The target was a helix-turn-helix DNA-binding protein from Nitrospirota bacteria, or possibly one domain of it. Its binding site combined a helical surface, the adjoining loops and a short exposed strand.

Target sequence: MEKEKSKLMNALEAFEKDFIISTMQTQGWSRKKTALDLGIPISTLKYKMKKLGIYESVPKRRTVKPKVL

The starting binder was a 119-residue nanobody: EVQLLESGGGLVQPGGSLRLSCAASGRTSSIISMAWFRQAPGKERELVSEIKGDGKTNYADSVKGRFTISRDNSKNTLYLQMNSLKPEDTAVYYCNAVVRDGGRIFAYWGQGTLVTVSS

The predicted pose of the binder on its target:
Amino acid sequence: MEKEKSKLMNALEAFEKDFIISTMQTQGWSRKKTALDLGIPISTLKYKMKKLGIYESVPKRRTVKPKVL
Amino acid sequence: EVQLLESGGGLVQPGGSLRLSCAASGRTSSIISMAWFRQAPGKERELVSEIKGDGKTNYADSVKGRFTISRDNSKNTLYLQMNSLKPEDTAVYYCNAVVRDGGRIFAYWGQGTLVTVSS
């Protein structure tokens, strides 16, 4: 009895996750440059990173200025 | 959580050498790759070198043959040996770690260490 994602879907998600991480590395963790290199809108990249559980931690010392999406 | 602390930056003459260190603390067993990035004044941050969990290394073309990345797992410390330094190597150098925590990936950064190459 089959439930959940197929082996194929799991492999595709793993590949996409690894590819995005690798591209972030080569683009200096710039979302703008990464989205441009991948050929997708920055909003699409942000969505994919959240969906795939890819996060960037900033230094503890923060500005008071809130971030805008 | 992982904390990264860089050290070893300083002022050096062209042709000189420096060794950068990055001490990792916290959940260091969850680190799957580490890297050095640098940011020169007025420029975007760029990858300098990366070492993956399987030990494979990668270098920016501008530093190949001059810089060597290594990691001492017993000390949870990443190193960058920088030889034949040039003025264009002047930058703040940042340690980076990519960490797996369950199904999530986190990239952590240190605060940076300044390297100045000037006569």

Numbering runs sequentially along each chain rather than by an antibody scheme. All structures and effects on binding were computed, not measured.

At the outset, Ile105 and Ala107 in the binder's CDR3 formed backbone hydrogen bonds with target Gly53, Tyr55 and Ser57. Framework residues Phe37 and Trp109 lay against target Trp29, while Glu44 and Arg45 made salt bridges to target Lys33 and Glu56, respectively. Each candidate was built on, and compared with, the best design so far, called the template.

## Candidate 1

Ser33His/Ala107Lys/Tyr108Gln underperformed by a wide margin in silico. Binder Ala107 had rested against target Trp29 and Glu56, Tyr108 against Ser57, and Ser33 had grazed Gln25. The candidate could not be placed reliably on the target. A long, charged lysine may have fitted poorly at 107, but the swaps were not separated.

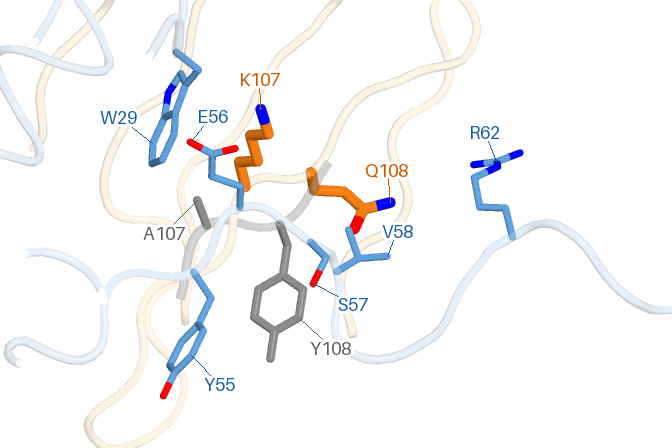
Ala107Lys and Tyr108Gln near target Trp29, Tyr55, Glu56 and Ser57, with old side chains gray, new ones orange and target residues blue. These views use one predicted model apiece and draw its polar contacts as dashes; the text goes by what most predictions agree on, which may be fewer bonds.

## Candidate 2

Ile32Asn/Val99Ala/Arg104Asp was predicted to bind better and became the template. Binder positions 32 and 99 made no persistent contact before or after. Asp104 kept the arginine's contact with target Tyr55 and added Gly53; Ile105 gained target Ile54, while Tyr108 lost Ser57. An acid may suit this lysine-rich target, although no swap could be credited alone.

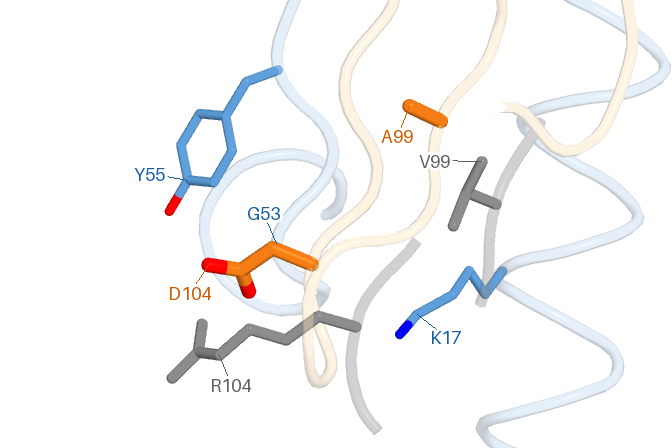
Arg104Asp and Val99Ala with target Lys17, Gly53 and Tyr55.

## Candidate 3

With Val98Ile, predicted affinity rose, and the swap was carried forward. This CDR3 valine had only brushed target Gln25 and Trp29, whereas isoleucine settled against Gln25, probably because its extra carbon filled a gap. Binder Asn96 replaced Glu50 as the hydrogen-bond partner of Gln25.

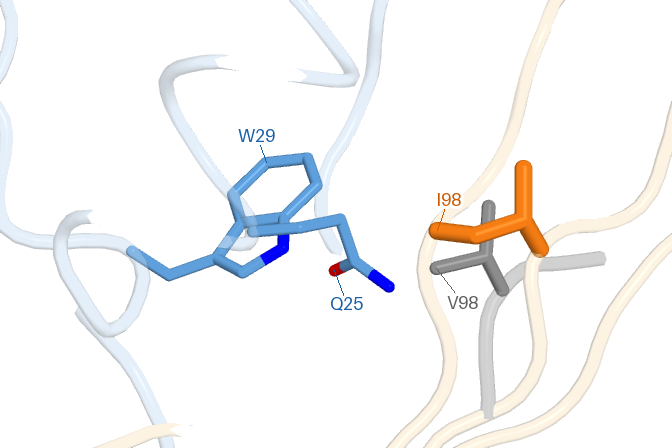
Val98Ile with target Gln25 and Trp29.

## Candidate 4

Gly103Gln was predicted to be tolerated, with no clear gain, and was not kept. Both residues hydrogen-bonded to target Lys17 through the binder's backbone, so the new side chain apparently added little.

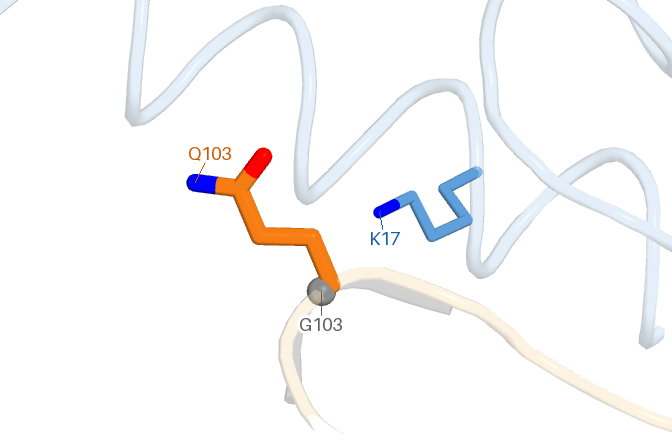
Gly103Gln with target Lys17.

## Candidate 5

Ala107Leu was predicted to impair binding severely. Leucine retained alanine's backbone bonds and its contacts with target Trp29 and Glu56. Elsewhere, binder Asn96 and Ile98 lost target Gln25, which returned to Glu50, and the template's salt bridge from Arg100 to target Asp18 disappeared. The extra bulk probably strained the surrounding interface.

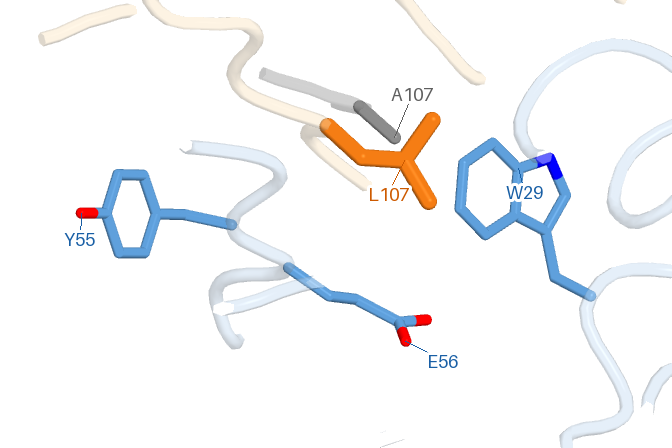
Ala107Leu with target Trp29, Tyr55 and Glu56.

## Candidate 6

Predicted affinity fell with Phe106Lys. Both CDR3 side chains lay against target Tyr55, so the contacts alone did not explain the drop. A flexible, charged chain may simply cover a tyrosine ring less well than another aromatic ring does.

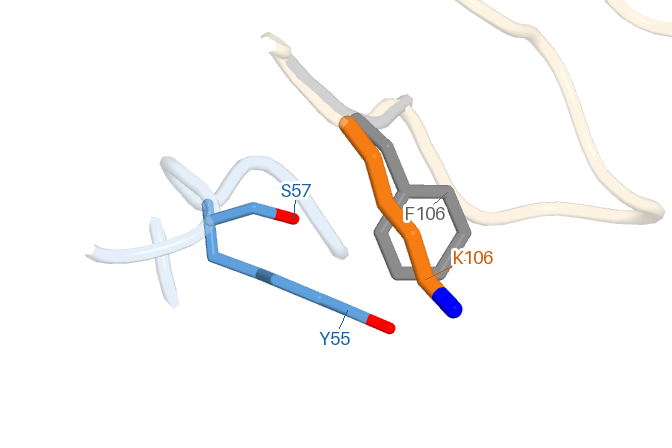
Phe106Lys with target Tyr55 and Ser57.

## Candidate 7

Glu50His, in CDR2, underperformed in silico. Histidine, like the template's glutamate, only skimmed target Gln25, but binder Asn96 and Ile98 both lost their hold on that residue. The effect therefore appeared to be indirect.

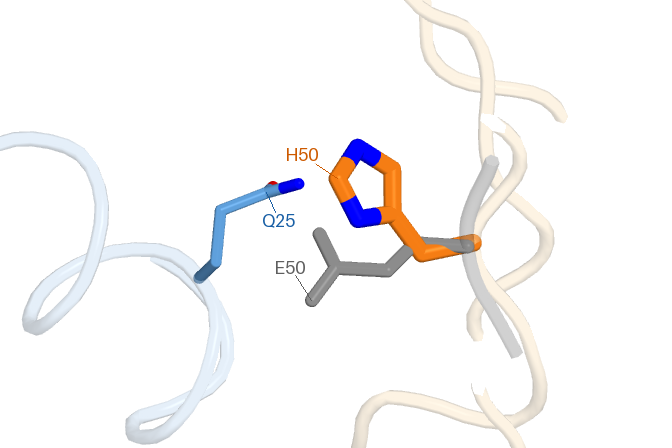
Glu50His with target Gln25.

## Candidate 8

Ala35Leu/Phe106Trp was predicted to bind worse. Binder Leu35 pressed against target Gln25, which alanine had hardly reached, and Trp106 extended from target Tyr55 to Glu56 and Ser57. Asn96, however, lost its hydrogen bond to Gln25, perhaps through crowding by the leucine. Broader contact did not mean a better fit.

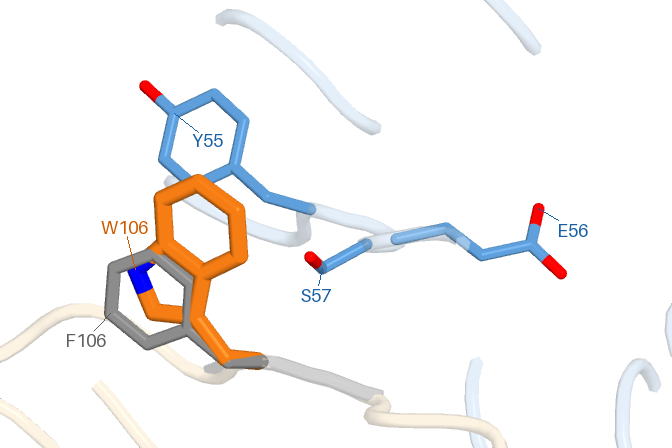
Phe106Trp with target Tyr55, Glu56 and Ser57.

## Candidate 9

Ile105Thr/Ala107Trp was predicted to be highly damaging. Binder Thr105 still met target Ile21 and replaced isoleucine's packing against Lys17 with a hydrogen bond. Trp107 reached additional target residues, including Met24, Arg31 and Met49. Yet binder Trp109 lost its hydrogen bond to target Glu56, and Gln25 passed from Asn96 and Ile98 to Glu50. The resemblance to Ala107Leu suggested overfilling, though threonine may have contributed.

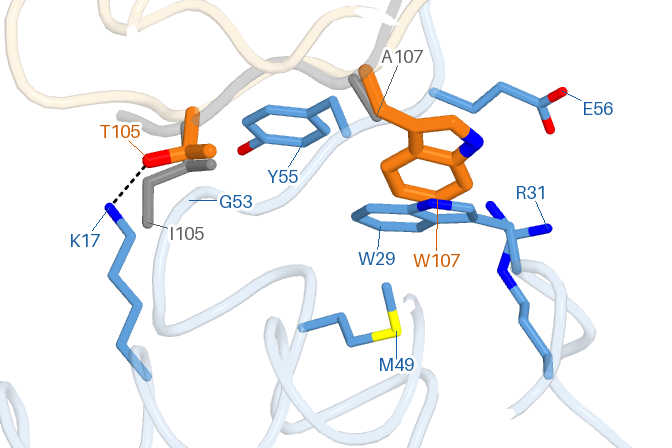
Ile105Thr/Ala107Trp with target Lys17, Trp29, Arg31, Met49, Tyr55 and Glu56.

## Candidate 10

Arg100His left predicted affinity essentially unchanged, and the template stood. Histidine gave up the arginine's salt bridge to target Asp18 and found no lasting partner, suggesting that this ion pair contributed little.

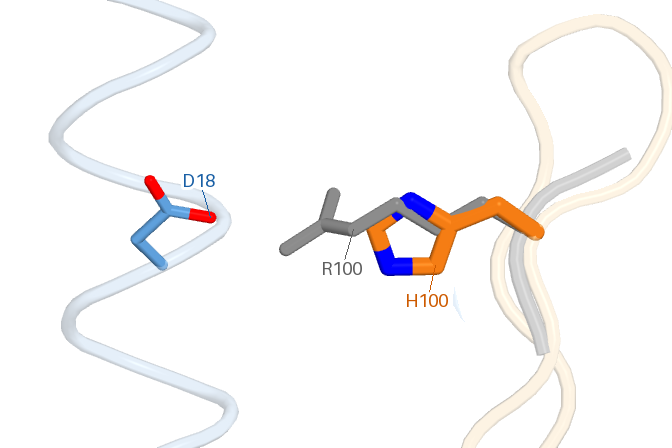
Arg100His with target Asp18.

## Candidate 11

Ile105Met/Phe106Trp performed on a par with the template in silico and was not adopted. Binder Met105 kept target Ile21 and the backbone bonds but lost Lys17, while Trp106 again spanned target Tyr55 to Ser57. The binder sat somewhat differently, without the Arg100 salt bridge. Both positions seemed able to accept another large hydrophobic residue, at least together.

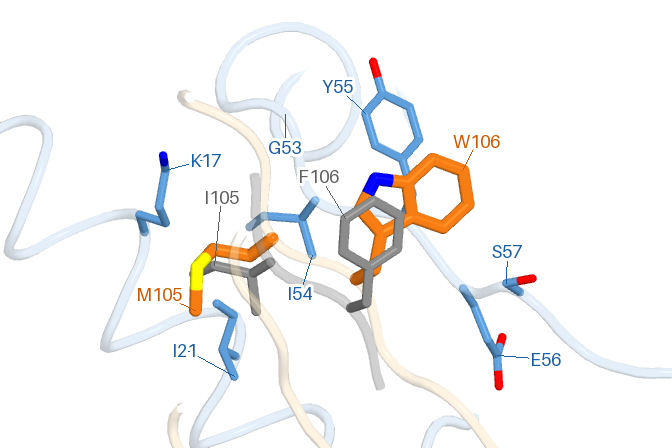
Ile105Met/Phe106Trp with target Lys17, Ile21 and Gly53 through Ser57.

## Candidate 12

Glu50Gln/Asp104Ser/Phe106Tyr was predicted to impair binding. Binder Ser104 lost aspartate's contact with target Gly53, whereas Tyr106 stayed against Tyr55. Gln50 remained at the fringe of target Gln25, and Asn96 and Ile98 disengaged from it. This echoed Glu50His, but the loss could not be assigned to one swap.

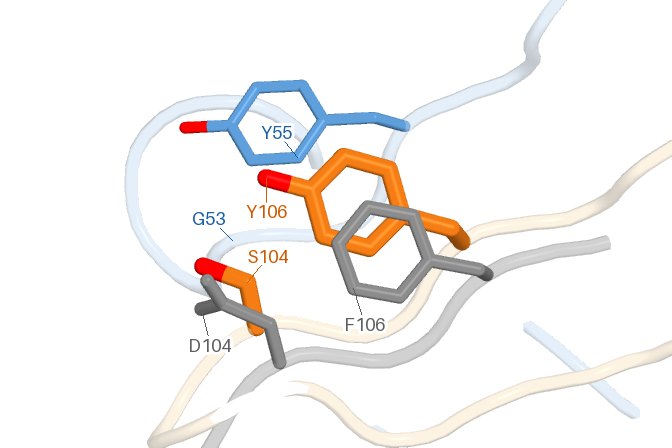
Asp104Ser and Phe106Tyr with target Gly53 and Tyr55.

## Candidate 13

Predicted affinity fell sharply with Ile98Met/Ile105Asn. Binder residue 98 moved from target Gln25 to Ile21 and Trp29, and the Arg100 salt bridge was lost. Asn105 preserved the backbone bonds but lost target Lys17 and set a polar amide against hydrophobic Ile21. That mismatch was a plausible cause, though it was not tested alone.

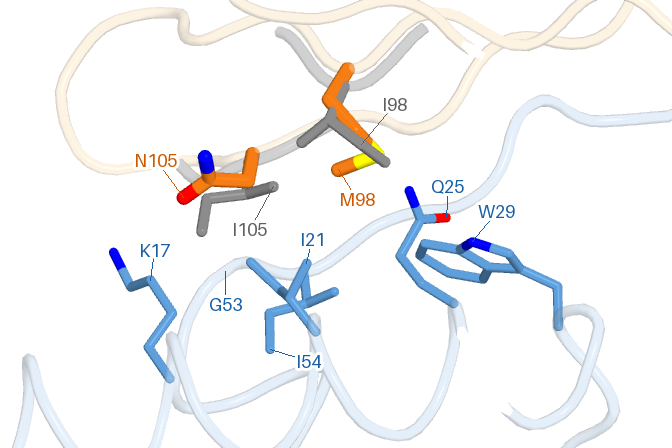
Ile98Met/Ile105Asn with target Lys17, Ile21, Gln25, Trp29, Gly53 and Ile54.

## Candidate 14

Ile98Asn/Asp104Trp was predicted to bind far worse. Binder Ile98 had leaned on target Gln25, and Asp104 on Gly53 and Tyr55, but the candidate yielded no trustworthy arrangement to compare. Either polarity at 98 or bulk at 104 might have been responsible.

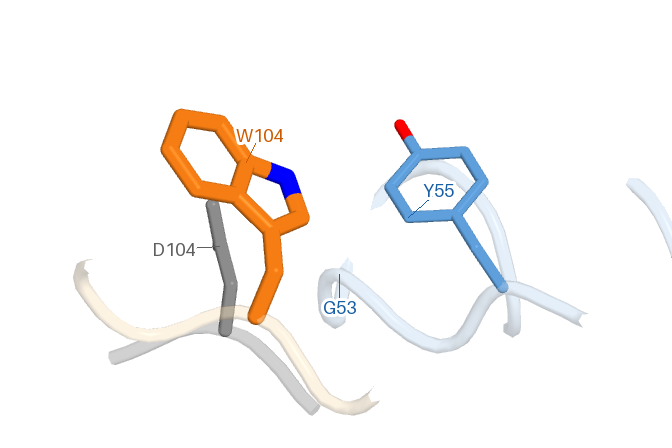
Asp104Trp with target Gly53 and Tyr55.

## Candidate 15

Ile98Val/Asp101Ser/Asp104Arg, which restored two starting residues, underperformed in silico. Binder Val98 withdrew from target Gln25 and only grazed Trp29, Arg104 lost Gly53, and position 101 remained out of steady contact. The binder shifted, and Glu50 took over the Gln25 hydrogen bond from Asn96. The outcome was consistent with undoing the earlier gains.

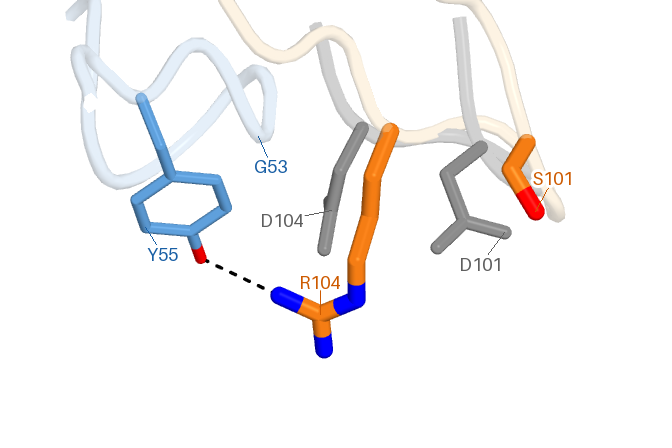
Asp104Arg and Asp101Ser with target Gly53 and Tyr55.

## Candidate 16

Gly103Thr was neutral in silico and was set aside. Like glutamine, threonine preserved the backbone hydrogen bond to target Lys17 without finding a new partner.

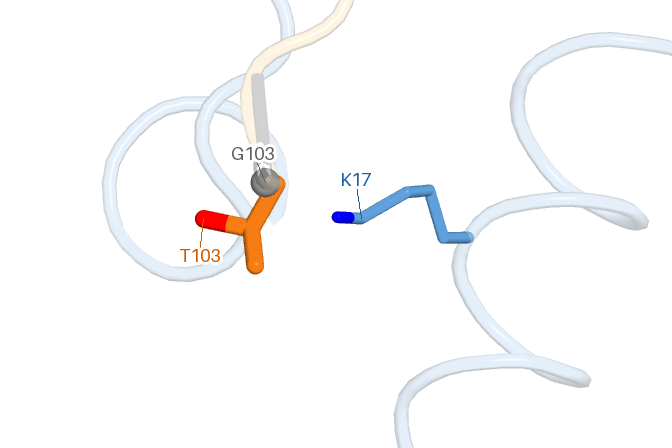
Gly103Thr with target Lys17.

## Candidate 17

Ile98Leu/Gly103Tyr outperformed the template in silico and replaced it. Binder Tyr103 kept the backbone bond to target Lys17, hydrogen-bonded to Glu13, and lay against Leu52 and Gly53. Leu98 made only light contact with target Ile21, Gln25 and Trp29, and Gln25 switched from Asn96 back to Glu50. Arg100 lost its salt bridge, and Ile105 its contact with Lys17. The tyrosine's ring and hydroxyl offered the likelier explanation for the gain, although neither swap was tested alone.

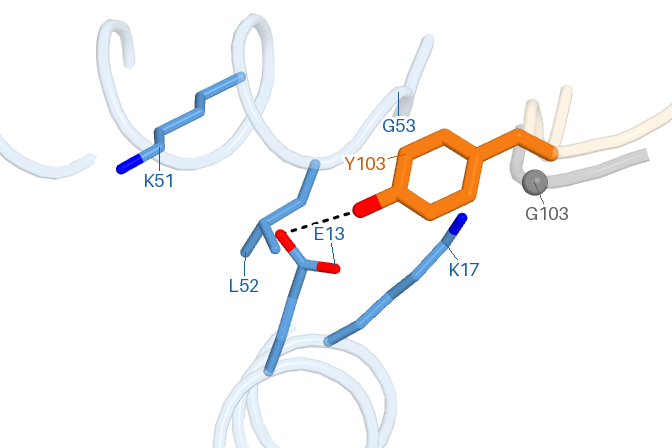
Gly103Tyr with target Glu13, Lys17, Lys51, Leu52 and Gly53.

## What the predictions favored

Candidate 17 was the best design overall. It carried Ile32Asn/Val98Leu/Val99Ala/Gly103Tyr/Arg104Asp, had a confidently modelled interface and was predicted to bind far better than the starting nanobody.

Final sequence: EVQLLESGGGLVQPGGSLRLSCAASGRTSSINSMAWFRQAPGKERELVSEIKGDGKTNYADSVKGRFTISRDNSKNTLYLQMNSLKPEDTAVYYCNALARDGYDIFAYWGQGTLVTVSS

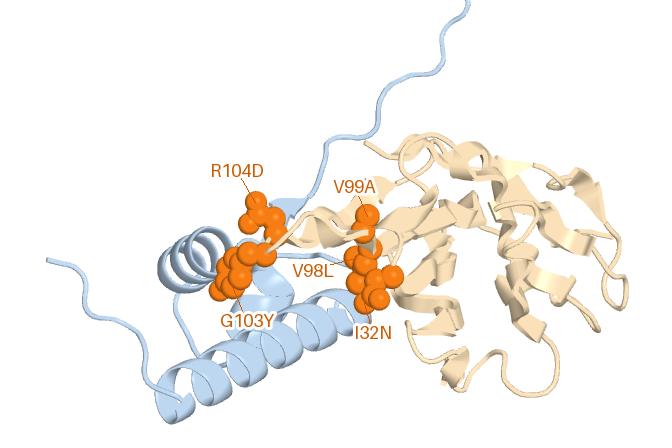
The final complex, with the target pale blue, the binder pale orange and side chains that differ from the start as orange spheres.

The predictions favored a CDR3 paired backbone to backbone with target Gly53 to Ser57. Along it, the preferred binder residues were a hydrophobe at 105 against target Ile21, an aromatic at 106 against Tyr55, and a small alanine at 107 beside Trp29. Isoleucine or leucine at 98, tyrosine at 103 and aspartate at 104 completed the best combination, although leucine, tyrosine and aspartate each arrived with other swaps. Outside CDR3, Glu50 was best retained near target Gln25. Phe37 and Trp109 against target Trp29, and the salt bridges from Glu44 and Arg45, persisted in the final design but were never varied.

The clearest predicted liability was bulk at binder position 107, followed by lysine at 106 and histidine at 50. Polar residues at 98 or 105 appeared only in much poorer combinations and warranted caution. Added contact was favored only where the site seemed to have room for it.